# A nanobody interface with UPF0102 protein E6G46_02310

The starting design was a 119-residue nanobody that lay across a helix and a neighboring strand of its target, the bacterial UPF0102 protein E6G46_02310. All structures and binding outcomes described here were computed rather than measured.

Target sequence: MERRELGQIGESLAATYLAGCGWDIVDRNVRYREGEIDIVAARGGILAFVEVKTRRSVAFGSPAEAVTWRKQRRIRSLASRYLAEHHPRAHAIRFDVVDIARDRGGFLVTHLEGAF

Starting nanobody: EVQLVESGGGLVQAGGSLRLSCAASGFTVSKDVYYWYRQAPGKQRVVVASILSGRNPNYSNSVKGRFTISRDNAKNTVYLQMNSLKPEDTAVYYCARGDLLSPYIDIHWGQGTQVTVSS

Residues are numbered sequentially along each chain, without an antibody scheme. On the helix, binder V33 and L100 rested against target T16, while binder Y35 hydrogen-bonded to that threonine and touched target L13. Toward the helix ends, binder Q44, L52 and K31 met target R4, A19 and G20, respectively.

CDR3 followed the strand, with backbone hydrogen bonds from binder P103 to target V109 and from binder I105 to target F107. The side chains of binder I105 and I107 both leaned on target L13.

## The nonpolar contacts of the CDRs

The substitution I107E was computed to be unfavorable against the starting design, which served as the first parent. The isoleucine had touched target L13 and F107, a nonpolar surface probably ill suited to a carboxylate. The variant could not be placed reliably, so its contacts were unknown.

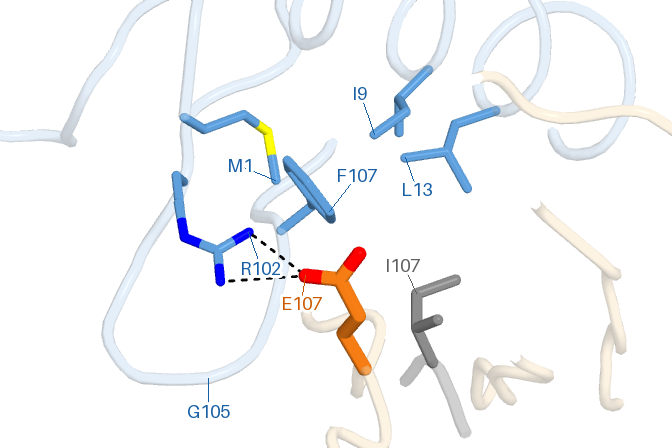
I107E near target L13, R102 and F107, with the old side chain gray, the new one orange and target residues blue. Each close-up shows one of several predicted models, with close polar atoms joined by dashes; the text counts only contacts that most of the models share.

V33I with I107D also came out behind in the prediction. The pair added bulk beside target T16 and charge beside target L13 and F107, but no dependable pose emerged, and the effects could not be separated.

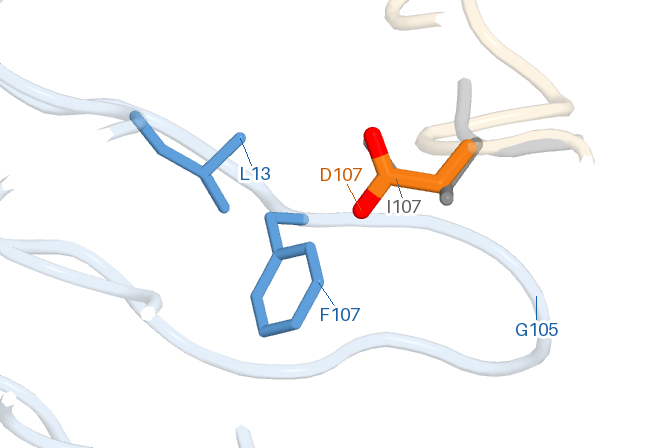
I107D, laid onto the parent's pose, beside target L13, G105 and F107.

Combining L100V and I105L was computed to be unfavorable. In the parent, binder L100 had touched target T16, and binder I105 had fitted among target L13, Y17 and V109. Both replacements stayed hydrophobic, suggesting that shape mattered, although the variant's placement was uncertain.

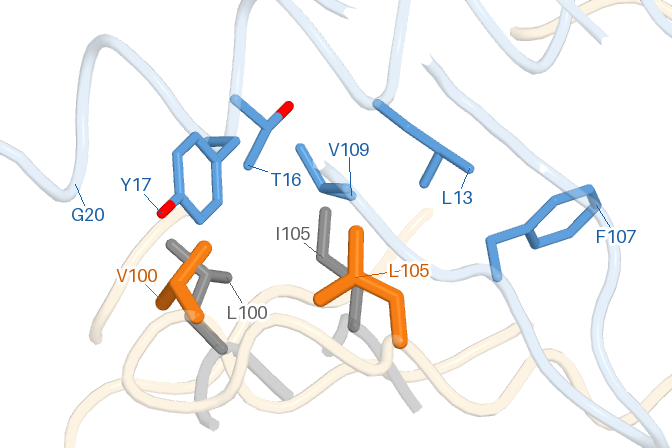
I105L and L100V with target L13, T16, Y17 and V109.

L52V with I105L likewise fell behind in the prediction. Besides altering the branching at binder position 105, it shortened the side chain that had met target A19. Again there was no trustworthy pose to interpret, and the starting design remained the parent.

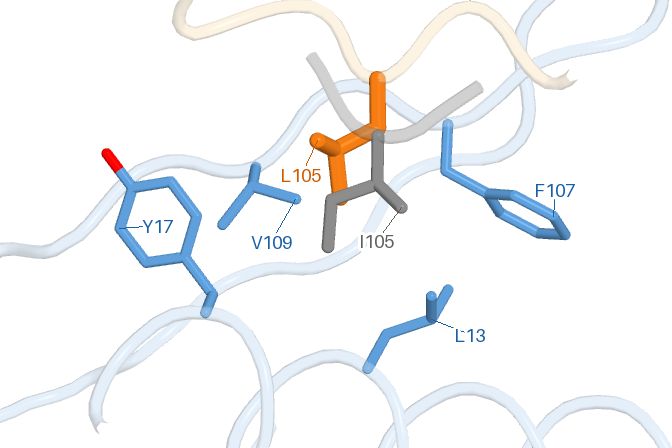
I105L among target L13, Y17, F107 and V109.

## The strand pairing and the CDR2 flank

P103N came out far ahead in the prediction and became the parent. Asparagine kept the backbone hydrogen bond to target V109 but gave up proline's contact with target L108. Elsewhere, binder R45 reached target E5, and binder R55 and Y104 bonded to the backbones of target A19 and D103, respectively, while binder I105 lost touch with target Y17. Proline restricts the backbone and lacks an amide hydrogen, so its removal may have let CDR3 settle more comfortably along the strand.

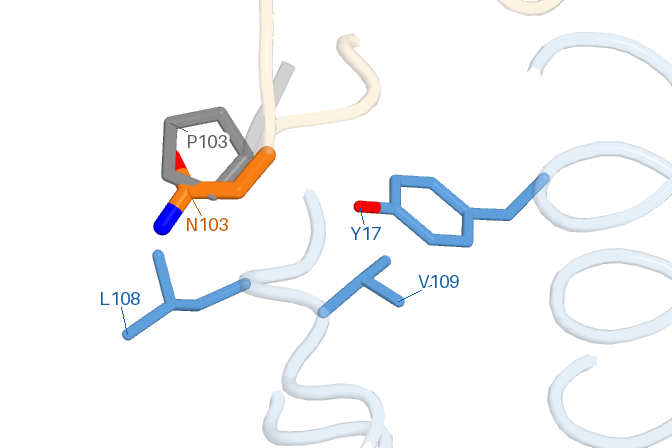
P103N beside target Y17, L108 and V109.

N58D together with D106S was computed to be favorable, and both were carried forward. Binder N58 had had no consistent partner, whereas the aspartate formed a salt bridge with target R28. Binder position 106 only grazed target G105 and G106 before and after, but its neighbor I107 gained a backbone hydrogen bond to target G105. Either the charge pair or the longer backbone pairing could have helped, and neither substitution was tested alone.

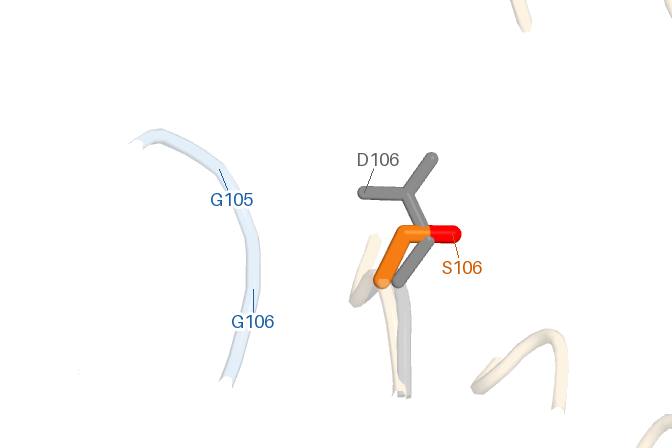
D106S next to target G105 and G106.

## The helix face and adjoining CDR3 contacts

Against this parent, V33L came out behind in the prediction. Valine had touched target T16, and leucine reached target S12 and L13 as well. The nanobody shifted, losing the hydrogen bonds from binder Y35 to target T16 and from binder K31 to target G20. The larger side chain apparently made room at its neighbors' expense.

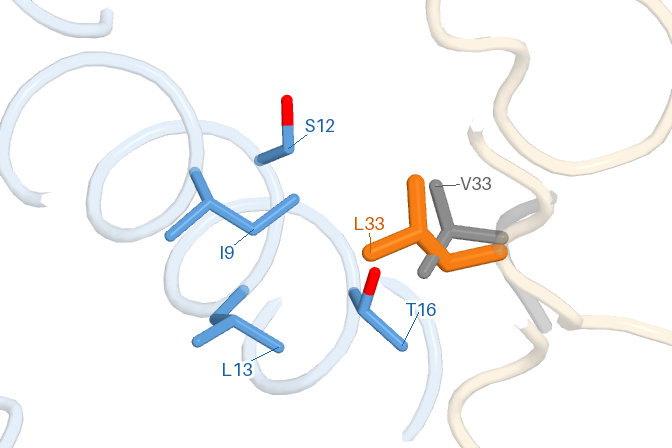
V33L with target S12, L13 and T16, the parent laid onto the new pose.

The pair L100V and I107E was computed to be strongly unfavorable. Binder V100 touched target T16 and Y17, while binder E107 kept the isoleucine's contacts and added a salt bridge to target R102. However, binder Y35 lost its bond to target T16, and binder L52 and R55 lost contacts with target A19. These losses along the helix may have outweighed the new charge pair.

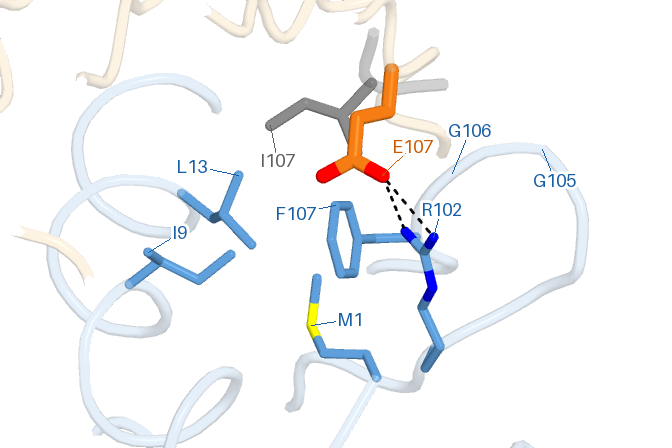
I107E near target L13, R102, G105 and F107.

N56S with I107E finished behind the parent in the prediction. The serine merely brushed target R28, where asparagine had made no lasting contact. The glutamate again paired with target R102, but binder Y35 lost its bond to target T16, and framework residues Y37 and Q44 parted from target I9 and R4.

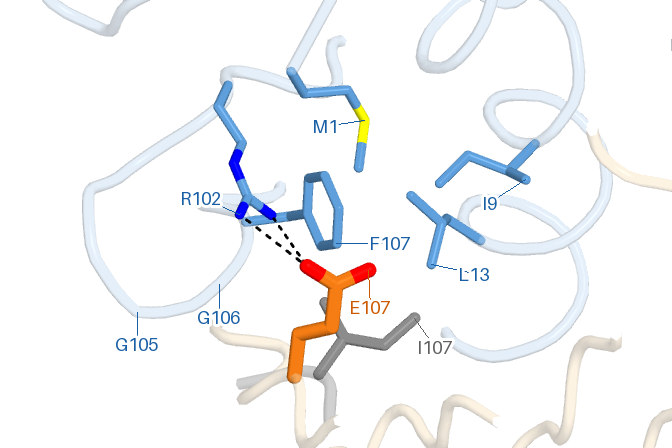
I107E with target I9, R102 and F107.

Joining V33L to I107E was also computed to be unfavorable. The salt bridge to target R102 recurred, but leucine traded valine's contact with target T16 for target S12 and L13. As with V33L alone, the pose moved and the hydrogen bonds of binder K31 and Y35 were lost.

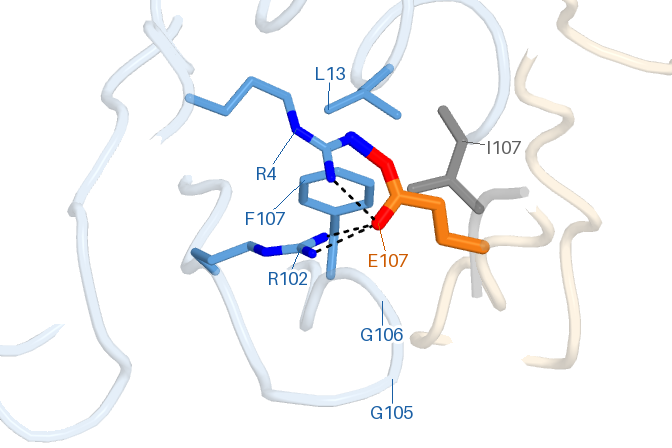
I107E alongside target R4, L13, R102 and F107.

L100V alone came out far behind in the prediction. Leucine had lain against target T16, which the shorter valine scarcely reached. Valine had retained that contact when paired with I107E and still fared poorly, so leucine probably offered a better fit to the helix as well as greater reach.

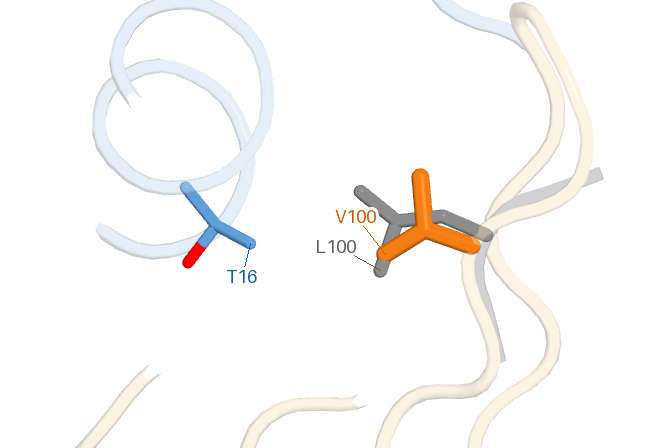
L100V opposite target T16.

V33Q with S106N was computed to be highly unfavorable. Glutamine kept the contact with target T16 and added a hydrogen bond to it, while asparagine, like serine, only skimmed target G105 and G106. Binder L100 moved from target T16 to Y17, binder Y35 left target L13, and binder R55 exchanged its bond to target A19 for a salt bridge with target D24. Glutamine may have crowded the helix contacts, though a cost from S106N could not be excluded.

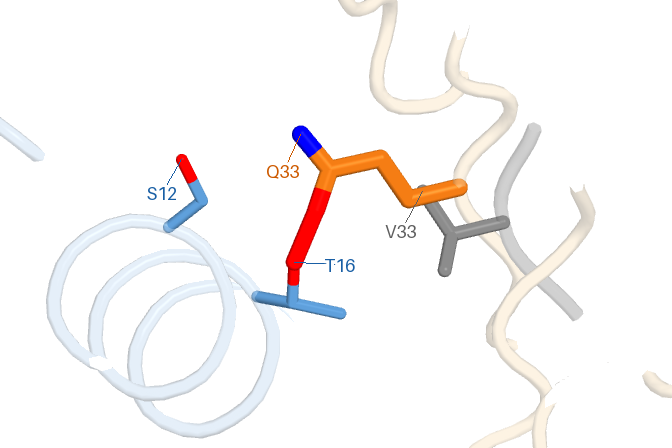
V33Q beside target S12 and T16.

## The rim of CDR2 and CDR1

P57T came out about level in the prediction and was not kept. Proline had had no steady partner, and threonine only brushed target R28. The pose nevertheless shifted, and binder Y35 switched its hydrogen bond from target T16 to S12. Gains and losses may have balanced.

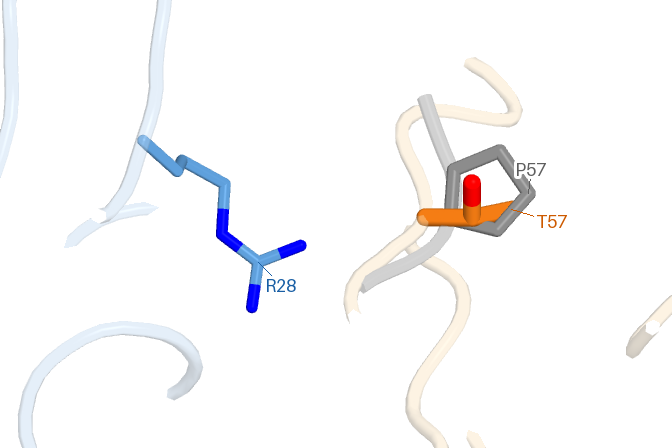
P57T near target R28, the parent laid onto the new pose.

N56S alone was computed to be roughly neutral, leaving the parent in place. Neither side chain engaged the target consistently. This pointed to I107E as the likely liability in their earlier combination.

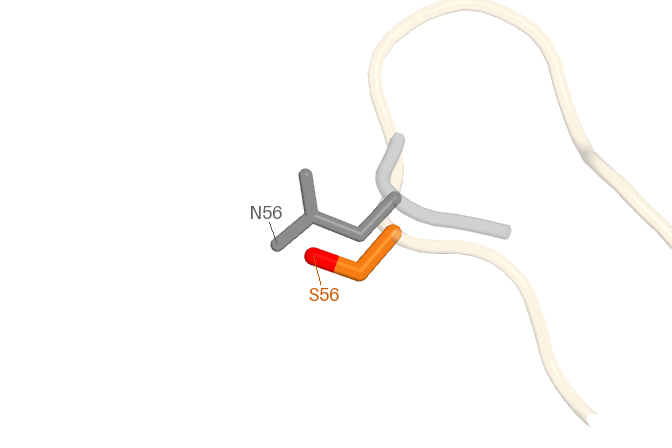
N56S, with no target residue close enough to be drawn.

S30N made little difference to the prediction and was also set aside. Both residues were small and polar, and neither held a contact with the target.

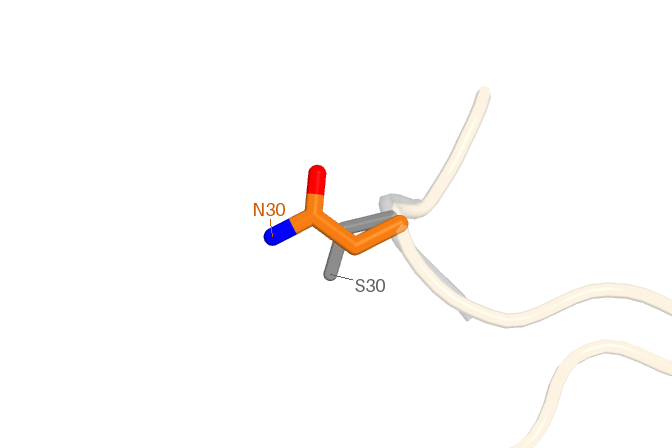
S30N, with no target residue within drawing range.

## CDR3 between helix and strand

I107F came out roughly even with the parent in the prediction and was not adopted. The ring kept the contact with target F107 and added target I9 and L13, while the backbone bond to target G105 persisted. The site seemed to accept a larger hydrophobic group without rewarding it.

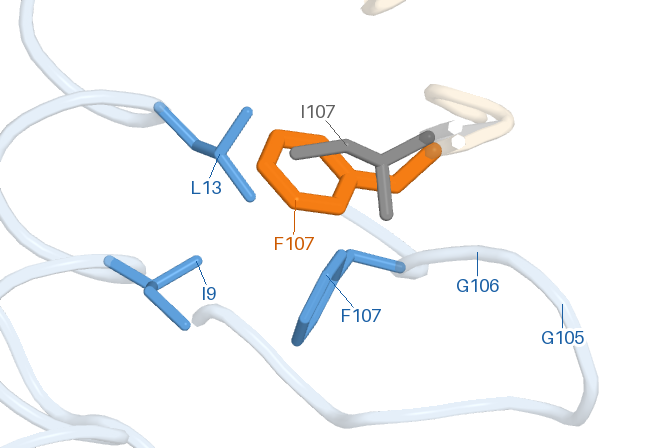
I107F among target I9, L13, G105 and F107.

On its own, I105L was computed to be strongly unfavorable. Leucine still touched target L13 and bonded to the backbone of target F107, but it lost isoleucine's contact with target V109. Although binder N103 gained a bond to that valine, binder L100 left target T16 and binder I107 lost its bond to target G105. Isoleucine's branch near the backbone probably helped seat the whole loop.

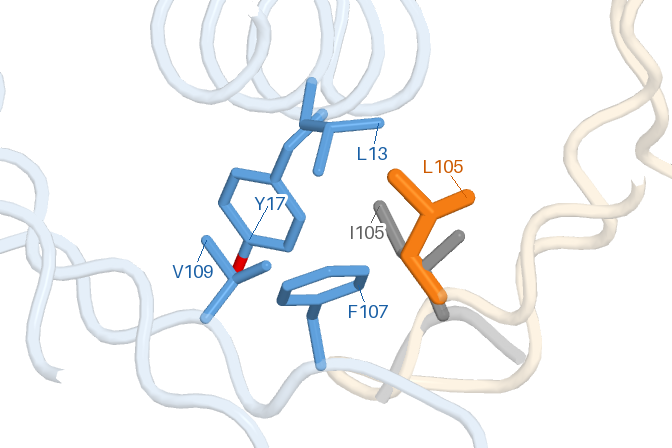
I105L with target L13, Y17, F107 and V109.

S102G with I107E came out behind in the prediction. Glycine, like the parent's serine, hardly met target Y17, and glutamate again bridged to target R102. The nanobody shifted, breaking the hydrogen bonds of binder K31 and Y35 to target G20 and T16. This resembled other I107E variants, leaving glycine's contribution unresolved.

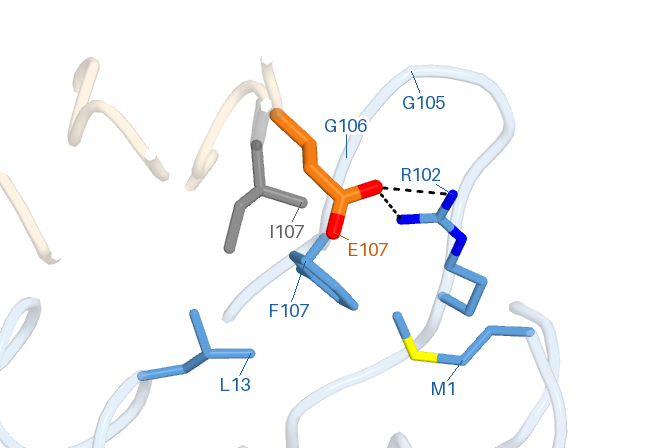
I107E beside target L13, R102, G105 and F107.

## The interface as a whole

The best design carried N58D, P103N and D106S. It came out far ahead of the start in the prediction, and its interface was modelled with moderate confidence.

Final nanobody: EVQLVESGGGLVQAGGSLRLSCAASGFTVSKDVYYWYRQAPGKQRVVVASILSGRNPDYSNSVKGRFTISRDNAKNTVYLQMNSLKPEDTAVYYCARGDLLSNYISIHWGQGTQVTVSS

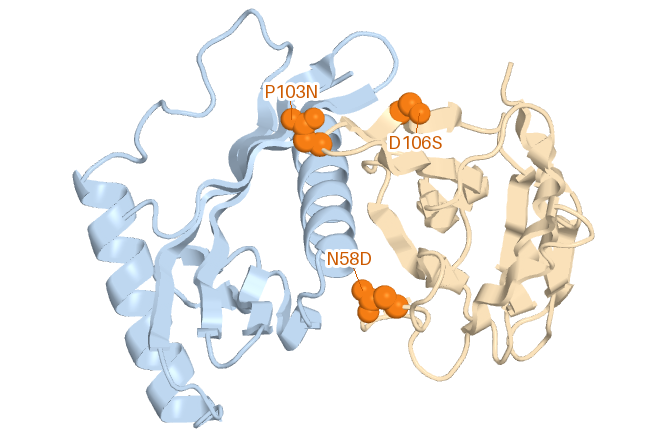
The final complex, with the target pale blue, the binder pale orange and side chains that differ from the start as orange spheres.

The predictions favored a CDR3 whose backbone paired with target V109, F107 and G105 through binder positions 103, 105 and 107. They preferred asparagine to proline at 103, isoleucine to leucine at 105, and a hydrophobic residue, either isoleucine or phenylalanine, at 107. Around target T16, they favored valine at binder position 33 and leucine at 100, alongside the unvaried Y35. Binder D58, facing target R28, and binder S106 were favored as a pair, while binder positions 30, 56 and 57 tolerated the substitutions tried.

The predictions argued against enlarging binder residue 33, shortening 100, moving the branch of 105 or placing an acid at 107, even where it formed a salt bridge. On this surface, the modelled fit depended closely on side-chain shape, and an added contact often came at the cost of others along the helix.